The target was the Co-chaperone DjlA N-terminal domain-containing protein from Planctomycetota.

Target sequence: MADFPEPADERGDSAESCSDVPDGAAVFPLIPDELGIHPLLLAVIHAVVFFDGSDVEVINDAAANEALNYFATYLQRLRGPDLMRIREDMDCLIAFGKQEGWPKEEMQFLQGFLKEFGVGQGKVQQDVL

Starting minibinder sequence: NPPVDKLRKKVLAEEKIVKEAIAAGKSAKELAVLKDTLKELRSQVRFSKIAVNFAMKEYGPEDPEAAKSGEEAMAILNELSVIIADLDLELAAQ

This is the structural model for those sequences.
């Protein structure tokens, strides 16, 4: 999992050098409300980044595997207008990340997000077998 | 030729690199780069397991060769998880 930029709440207003983000934790940045991105999508992306990107000292590996499998199970139920909305919002988020200059690895994660979870593919890729 | 074989090669290469770096007494900064690579490989293993499970559910019930291939791929992926976990422990001990 690629690392995302530091959360906005870590901006340098802290002369005392306090950090709210624990060492080893991966945290998806706060996205402006003005973008109109579905809040549940943002919540799921944030959770995926946290479970998959955090060090094993923060998130036990077996627990992360279990959580990601459940995310895949439920995300794969997206159909019809709900799926269309999620695809549009992902495109919007990707455009925002490009505007913000997010690193290539982070952009590749977002660009592949739905595919990696098997969302809306129609037919599962047999070549992984 | 499955993607699992490519991933296995990457994990084994990283295992060799990490073990050689530890034996050579590499600096904490140099080892940190290897930890980042290991983290990326861990993620790739996790998503490979998701993809294999998906394919097994789709093709396995009607195709015994697909079911067998999926079981073999999962066995490899579980082995890779163990290798990665062991490397995490070795790096943490430094």
């Amino acid at each position: 999992m690629a690392d995302f930029p530091e959360p906005a709440d870590e901006r340098g207003d802290s002369a005392e050098s306090c950090s709210d983000v624990p060492d080893g934790a991966a945290v998806f940045p706060l996205i402006p409300d003005e973008l109109g991105i579905h809040p549940l999508l943002l919540a799921v992306i944030h959770a995926v980044v946290f479970f998959d990107g955090s060090d094993v000292e923060v998130i036990n590996d077996a627990a992360a595997n279990e959580a990601l499998n459940y995310f895949a199970t439920y995300l794969q139920r997206l159909r019809g207008p709900d799926l269309m909305r999620i695809r549009e919002d992902m495109d919007c988020l990707i455009a925002f990340g490009k505007q913000e200059g997010w690193p290539k690895e982070e952009m590749q994660f977002l660009q592949g997000f739905l595919k990696e979870f098997g969302v809306g593919q129609g037919k599962v890729q047999q070549d992984v077998l | 030729n499955p993607p699992v074989d490519k991933l296995r090669k990457k994990v084994l290469a990283e295992e060799k690199i990490v073990k050689e770096a530890i034996a050579a007494g590499k600096s904490a900064k140099e080892l940190a780069v290897l930890k980042d690579t290991l983290k990326e490989l861990r993620s790739q293993v996790r998503f490979s397991k998701i993809a294999v499970n998906f394919a097994m559910k789709e093709y396995g019930p009607e195709d015994p060769e697909a079911a067998k291939s999926g079981e073999e791929a999962m066995a490899i992926l579980n082995e890779l998880s163990v290798i990665i976990a062991d490397l995490d422990l070795e790096l943490a001990a430094q």

Every structure and effect described here came from a computer model of the interface, not from measurement.

The first mutant carried R46Q and S69I. In the starting design, which served as the template, binder R46 formed salt bridges with target D52 and D61, hydrogen-bonded to N65 and the D52 backbone, and lay against L68. Binder S69 touched target L129. Once both substitutions were made, the binder was predicted to grip far more loosely. It could not be placed reliably on the target. Losing a positive charge between two carboxylates was a plausible cause, though S69I may have contributed.

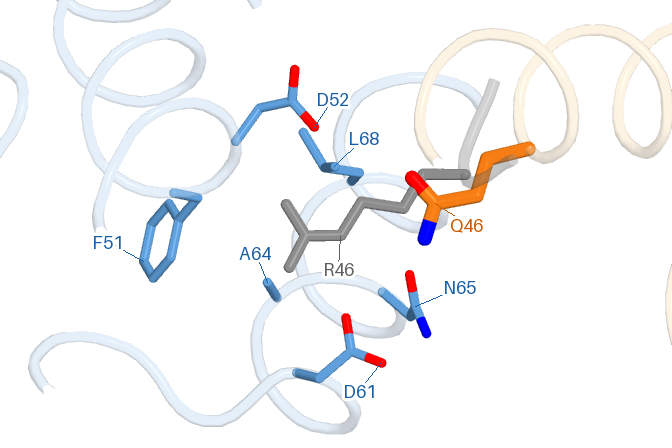
R46Q laid onto the template's pose near target D52, D61 and N65, with the old side chain gray, the new one orange and target residues blue. Each close-up shows one of several predicted models, with close polar atoms joined by dashes; the description keeps to bonds found in a majority of the models.

R46M replaced the same arginine, while A55L enlarged an alanine resting on target L129. The bottom line was much poorer predicted binding, with no dependable arrangement of the two chains. Methionine offers length but no charge, so it probably could not replace arginine's polar network.

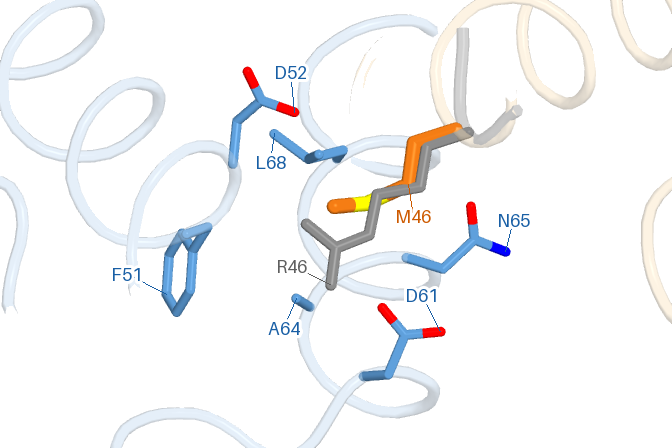
R46M beside target D52, D61, N65 and L68.

V4T changed a binder residue with no stable contact, and K49Q one that grazed target N65. Given this pair, the mutant was expected to fall far short of the template. Binder Q49 hydrogen-bonded to target N69, but the binder shifted and its R46 lost the bond to target N65. The new bond may have come at the expense of the overall fit.

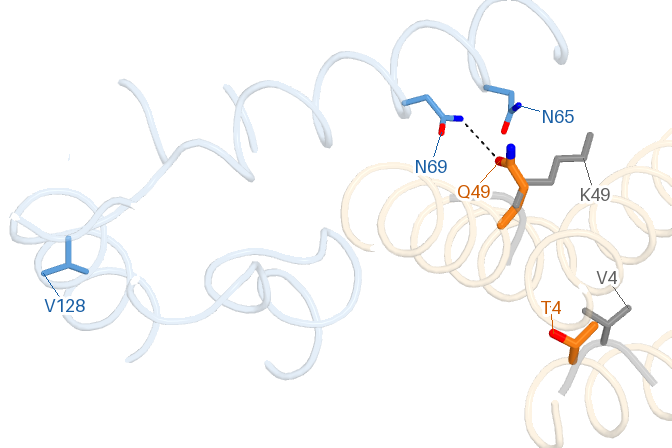
K49Q and V4T with target N65, N69 and V128.

P3K replaced a proline lying against target V128, and V52W a valine just within reach of target V128 and L129. The model suggested that these left affinity lower than before. Binder K3 formed a salt bridge with target D127 and W52 met target V128, but contacts with target G53, Q126 and L129 disappeared elsewhere. Those losses may have outweighed the local gains.

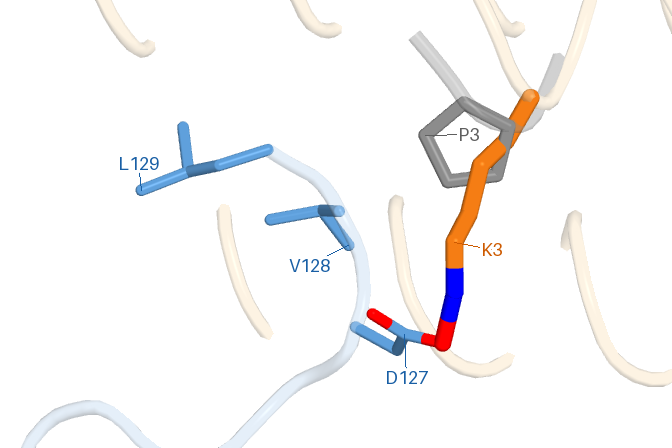
P3K near target D127, V128 and L129.

F54Y and A55I altered neighbors on the binder's second helix, where F54 contacted target Q76, G118 and V124, and A55 target L129. Their computed effect on binding was essentially null, and the template was kept. Binder Y54 retained only target Q76, and I55 had no lasting partner, suggesting that the lost contacts mattered little.

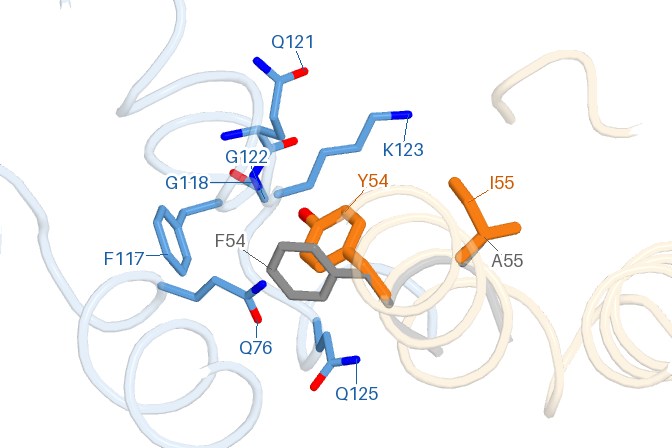
F54Y and A55I near target Q76, F117 and G118.

R42G removed a side chain that leaned on target V56, and F54L removed the ring beside target Q76. Introducing them brought a steep decline in predicted binding. No trustworthy complex emerged. Glycine could have destabilized the helix, and leucine may have filled the ring's space poorly.

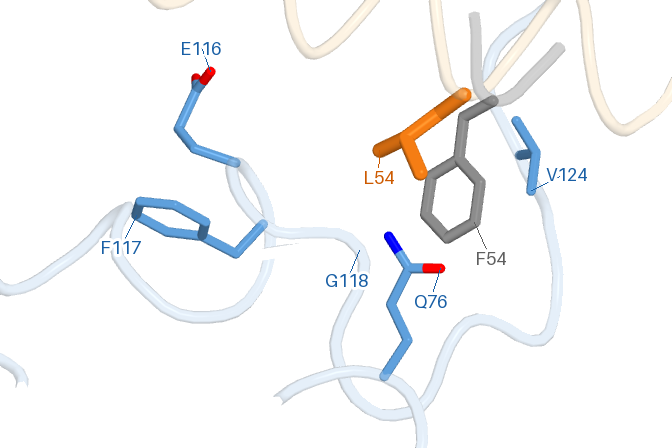
F54L near target Q76, G118 and V124.

R42S and F54H put polar residues at those same sites, facing target V56 and Q76. With these in place, the modelled grip was far looser than the template's, and the binder's position was again uncertain. Glycine was thus not required for a collapse, which suggested that the binder needed its arginine, its phenyl ring or both.

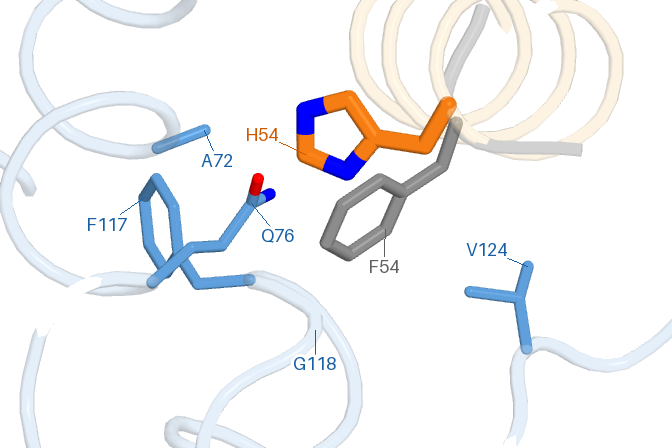
F54H laid onto the template's pose near target A72, Q76 and F117.

R46K changed the arginine bridging target D52 and D61, alongside F54Y next to target Q76. The upshot was poorer predicted binding. Binder K46 kept both salt bridges but lost the hydrogen bonds to target N65 and the D52 backbone, while Y54 kept the ring's contacts. Since F54Y had been tolerated alongside A55I, lysine was the likelier cause. Arginine's branched tip can donate hydrogen bonds across a wider span, so charge alone was apparently insufficient.

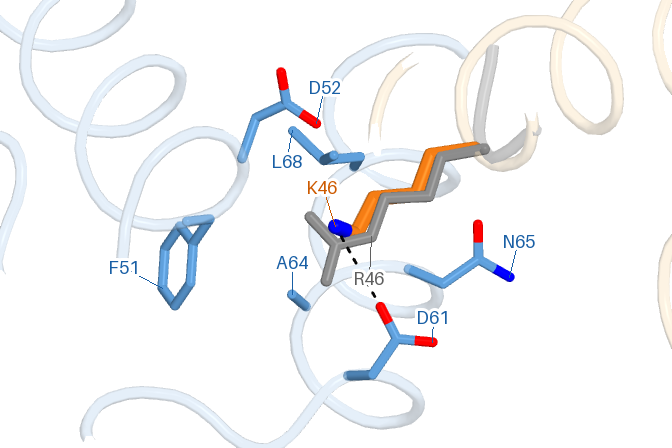
R46K among target D52, D61, N65 and L68.

On the binder's third helix, I76E changed a residue with no regular target partner, and D88H an aspartate against target V56. Given these substitutions, the mutant was expected to surpass the template in binding, and it became the new template. Binder H88 still touched target V56, and E76 made no stable contact. Binder K35 gained a salt bridge to target D55, and R42 traded its contact with target V56 for hydrogen bonds to the D52 and S54 backbone, although binder K39 and F47 gave up some contact. Removing a negative charge near the target's acidic D55 and E57 may have helped, but neither substitution was tested alone.

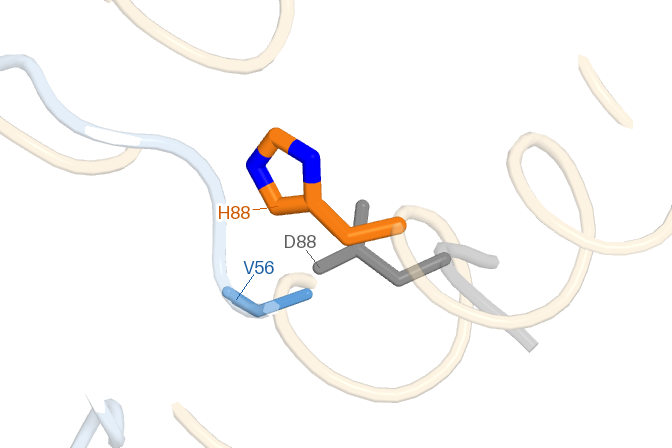
D88H beside target V56.

E58Y replaced a glutamate against target V124, and H88K the new histidine against target V56. The model put affinity lower than before. Binder Y58 still met target V124, but K88 only brushed target D55 and V56, and the salt bridge from binder K35 to target D55 vanished. Position 88 seemed to benefit more from packing than from positive charge, with the tyrosine's share unknown.

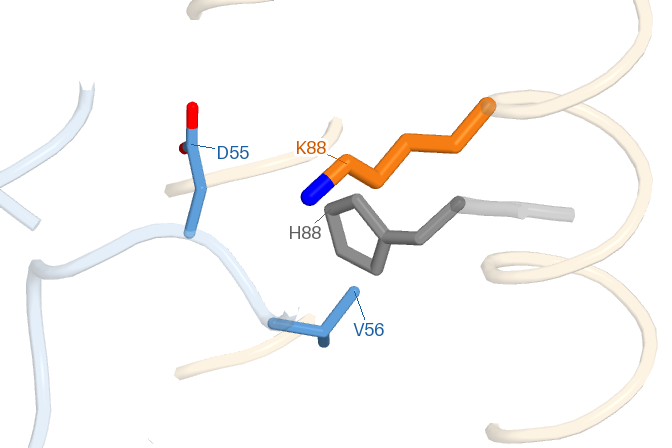
H88K near target D55 and V56.

K35F replaced the lysine paired with target D55, and R42E the arginine bonded to the target backbone at D52 and S54. The predicted effect was strongly unfavorable, and the binder found no convincing position. Phenylalanine cannot form a salt bridge, and glutamate cannot donate hydrogen bonds to backbone carbonyls. The acidic target surface probably repelled the glutamate as well.

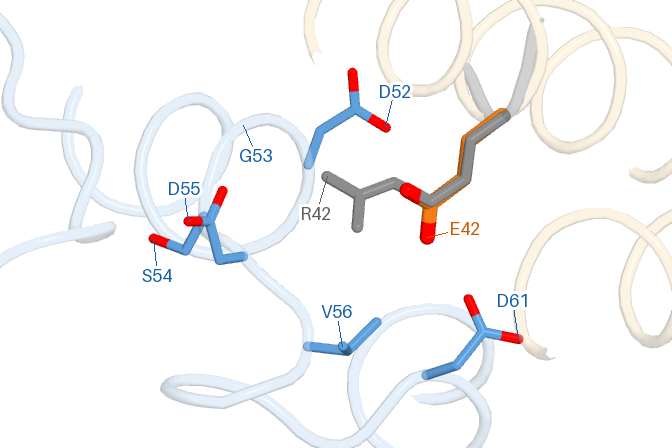
R42E laid onto the template's pose near target D52, S54 and D55.

A66G and S69G trimmed the binder's third helix, where A66 skimmed target Q126 and L129 and S69 rested on target L129. Introducing them produced no appreciable shift in predicted binding, so the template stayed. Neither glycine held a contact, and packing against target G118, V124 and L129 fell away while packing against D55 and D61 grew. The target's C-terminal stretch seemed to contribute little that could not be replaced.

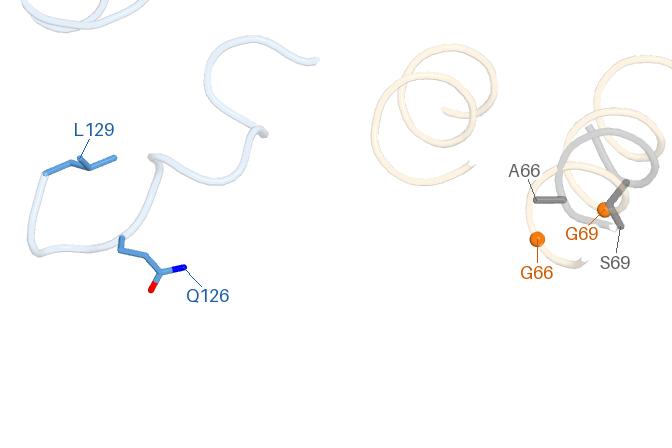
A66G and S69G with target Q126 and L129.

N1M changed the binder's first residue, which bonded to the backbone of target V128 and touched L129, while E58D shortened the glutamate against target V124. Once these were made, the binder was predicted to hold on more loosely. Its methionine had no steady partner, although D58 touched target K123 and bonded to the V124 backbone. Those contacts perhaps failed to make up for the ones lost.

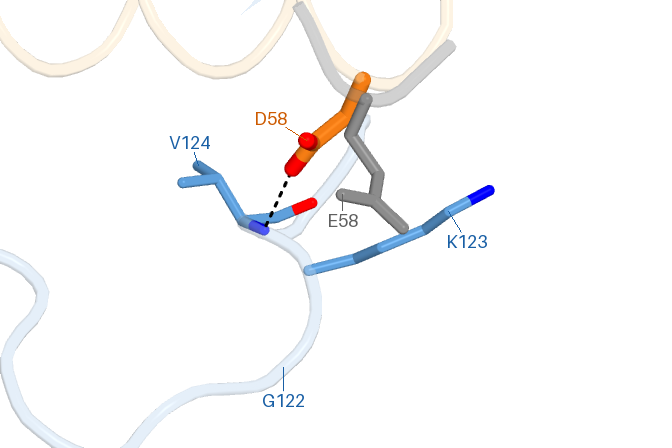
E58D near target G122, K123 and V124.

F47H replaced a ring lying against target E116 and F117, and A73M an alanine that scarcely reached target V128. The net result was poorer computed binding. Binder H47 hydrogen-bonded to target D52 and E116 but left F117, and M73 reached target V128 and L129. Binder S43 lost its bond to target D52, and I50 its contact with target L68. The new polar bonds were probably a poor trade for central hydrophobic packing.

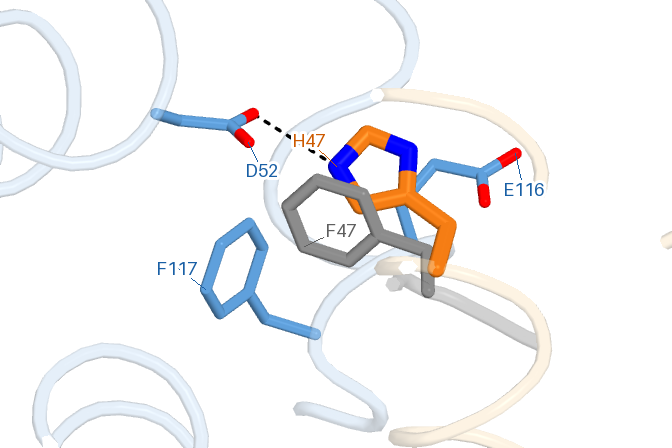
F47H among target D52, E116 and F117.

A55G removed the methyl group touching target L129, and H88L replaced the histidine on target V56. With this pair, the mutant was expected to bind better than the template, and it took over that role. Binder L88 stayed against target V56, while G55 had no persistent contact. Binder K35 packed against target D55, K39 regained a bond to the backbone of target G53, and F54 exchanged target G118 and V124 for G122. Leucine against valine is a natural hydrophobic match and may explain the gain, though the glycine could also have helped.

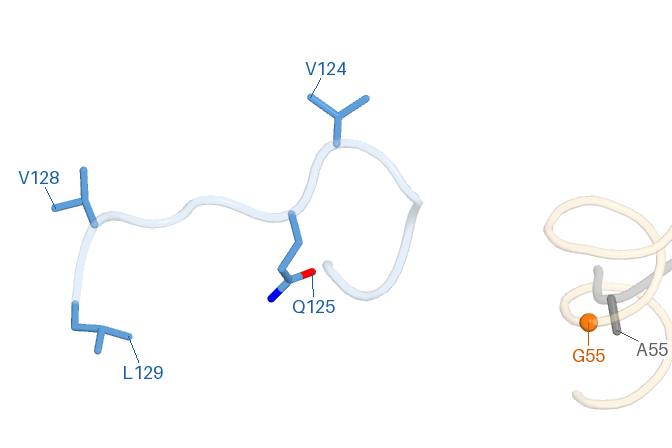
A55G near target V124, V128 and L129.

S43N enlarged a serine hydrogen-bonded to target D52, and N53L replaced an asparagine in faint contact with target N69. The model suggested that affinity ended up much lower, and it offered no reliable complex. Asparagine may have crowded the network around target D52, or leucine may have suited its polar surroundings badly.

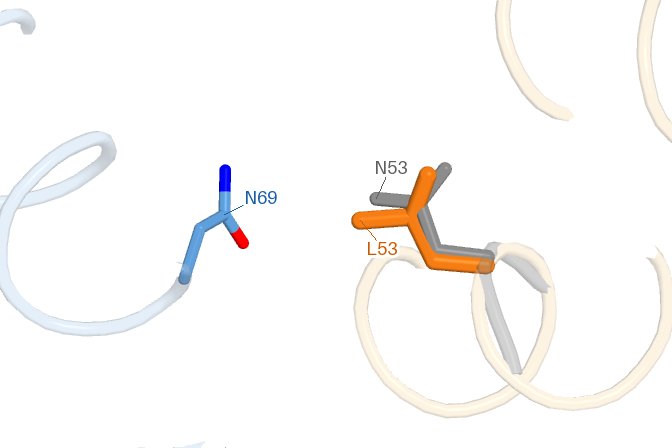
N53L laid onto the template's pose beside target N69.

D36E lengthened an aspartate that grazed target M1, while N53I again changed the asparagine near target N69. The computed effect was heavily unfavorable, leaving the binding geometry unresolved. Both mutants with a hydrophobic residue at binder position 53 had now fared badly, hinting at a polar preference, but such light contacts did not explain so large a loss.

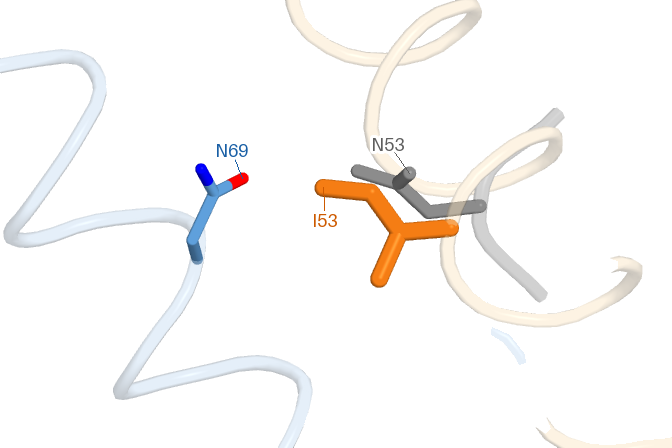
N53I beside target N69.

F54L replaced the ring now resting on target Q76, Q121 and G122, and L88V shortened the leucine on target V56. Introducing them gave a large decline in predicted binding. Both new side chains hardly reached the target, and binder K35, A85 and L89 lost packing too. The smaller residues probably loosened both ends of the interface at once.

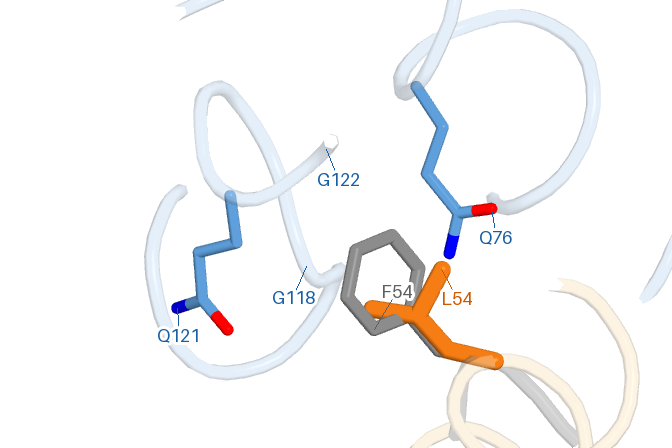
F54L near target Q76, G118, Q121 and G122.

F54L, at the same ring, was then paired with L89K, which replaced another leucine on target V56. With both made, the predicted grip was looser than the template's. Binder L54 touched target Q76 and V124, while K89 had no stable contact and packing on target D55 and D61 was lost. The drop was milder than with L88V, suggesting that the leucine at 88 mattered more than its neighbor.

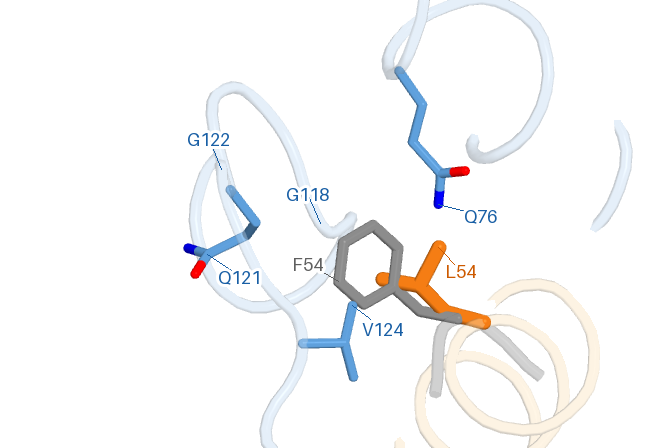
F54L with target Q76, G122 and V124.

The best design overall carried A55G, I76E and D88L, the last reached by way of histidine. It was predicted to bind far better than the starting design, with a confidently modelled interface.

Final sequence: NPPVDKLRKKVLAEEKIVKEAIAAGKSAKELAVLKDTLKELRSQVRFSKIAVNFGMKEYGPEDPEAAKSGEEAMAELNELSVIIADLLLELAAQ

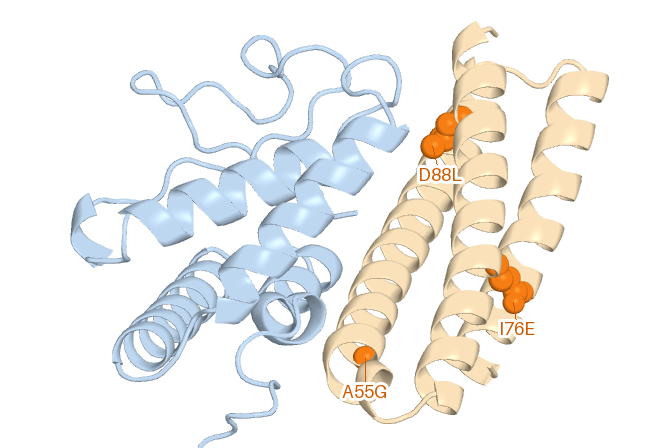
The whole final complex, with the target pale blue, the binder pale orange and side chains that differ from the start as orange spheres.

Because substitutions always came in pairs, the preferences at individual positions remained inferences. Above all, the predictions favored a binder whose second helix met the target's acidic patch with positive charges and hydrogen-bond donors. That meant arginine at 46 for target D52, D61 and N65, arginine at 42 for the target backbone at D52 and S54, lysines at 35 and 39 for target D55, and a small serine at 43 for target D52. They also favored hydrophobic packing from binder F47 and I50 around target F117 and L68, a phenylalanine or possibly tyrosine at 54 against target Q76, and leucines at 88 and 89 against target V56.

The predictions went against neutralizing or reversing those positive charges, using even lysine at binder position 46, shrinking the residues at 54 and 88, placing charge against target V56, and making binder position 47 polar or 53 hydrophobic. Extra contacts with the target's last few residues came with no predicted benefit.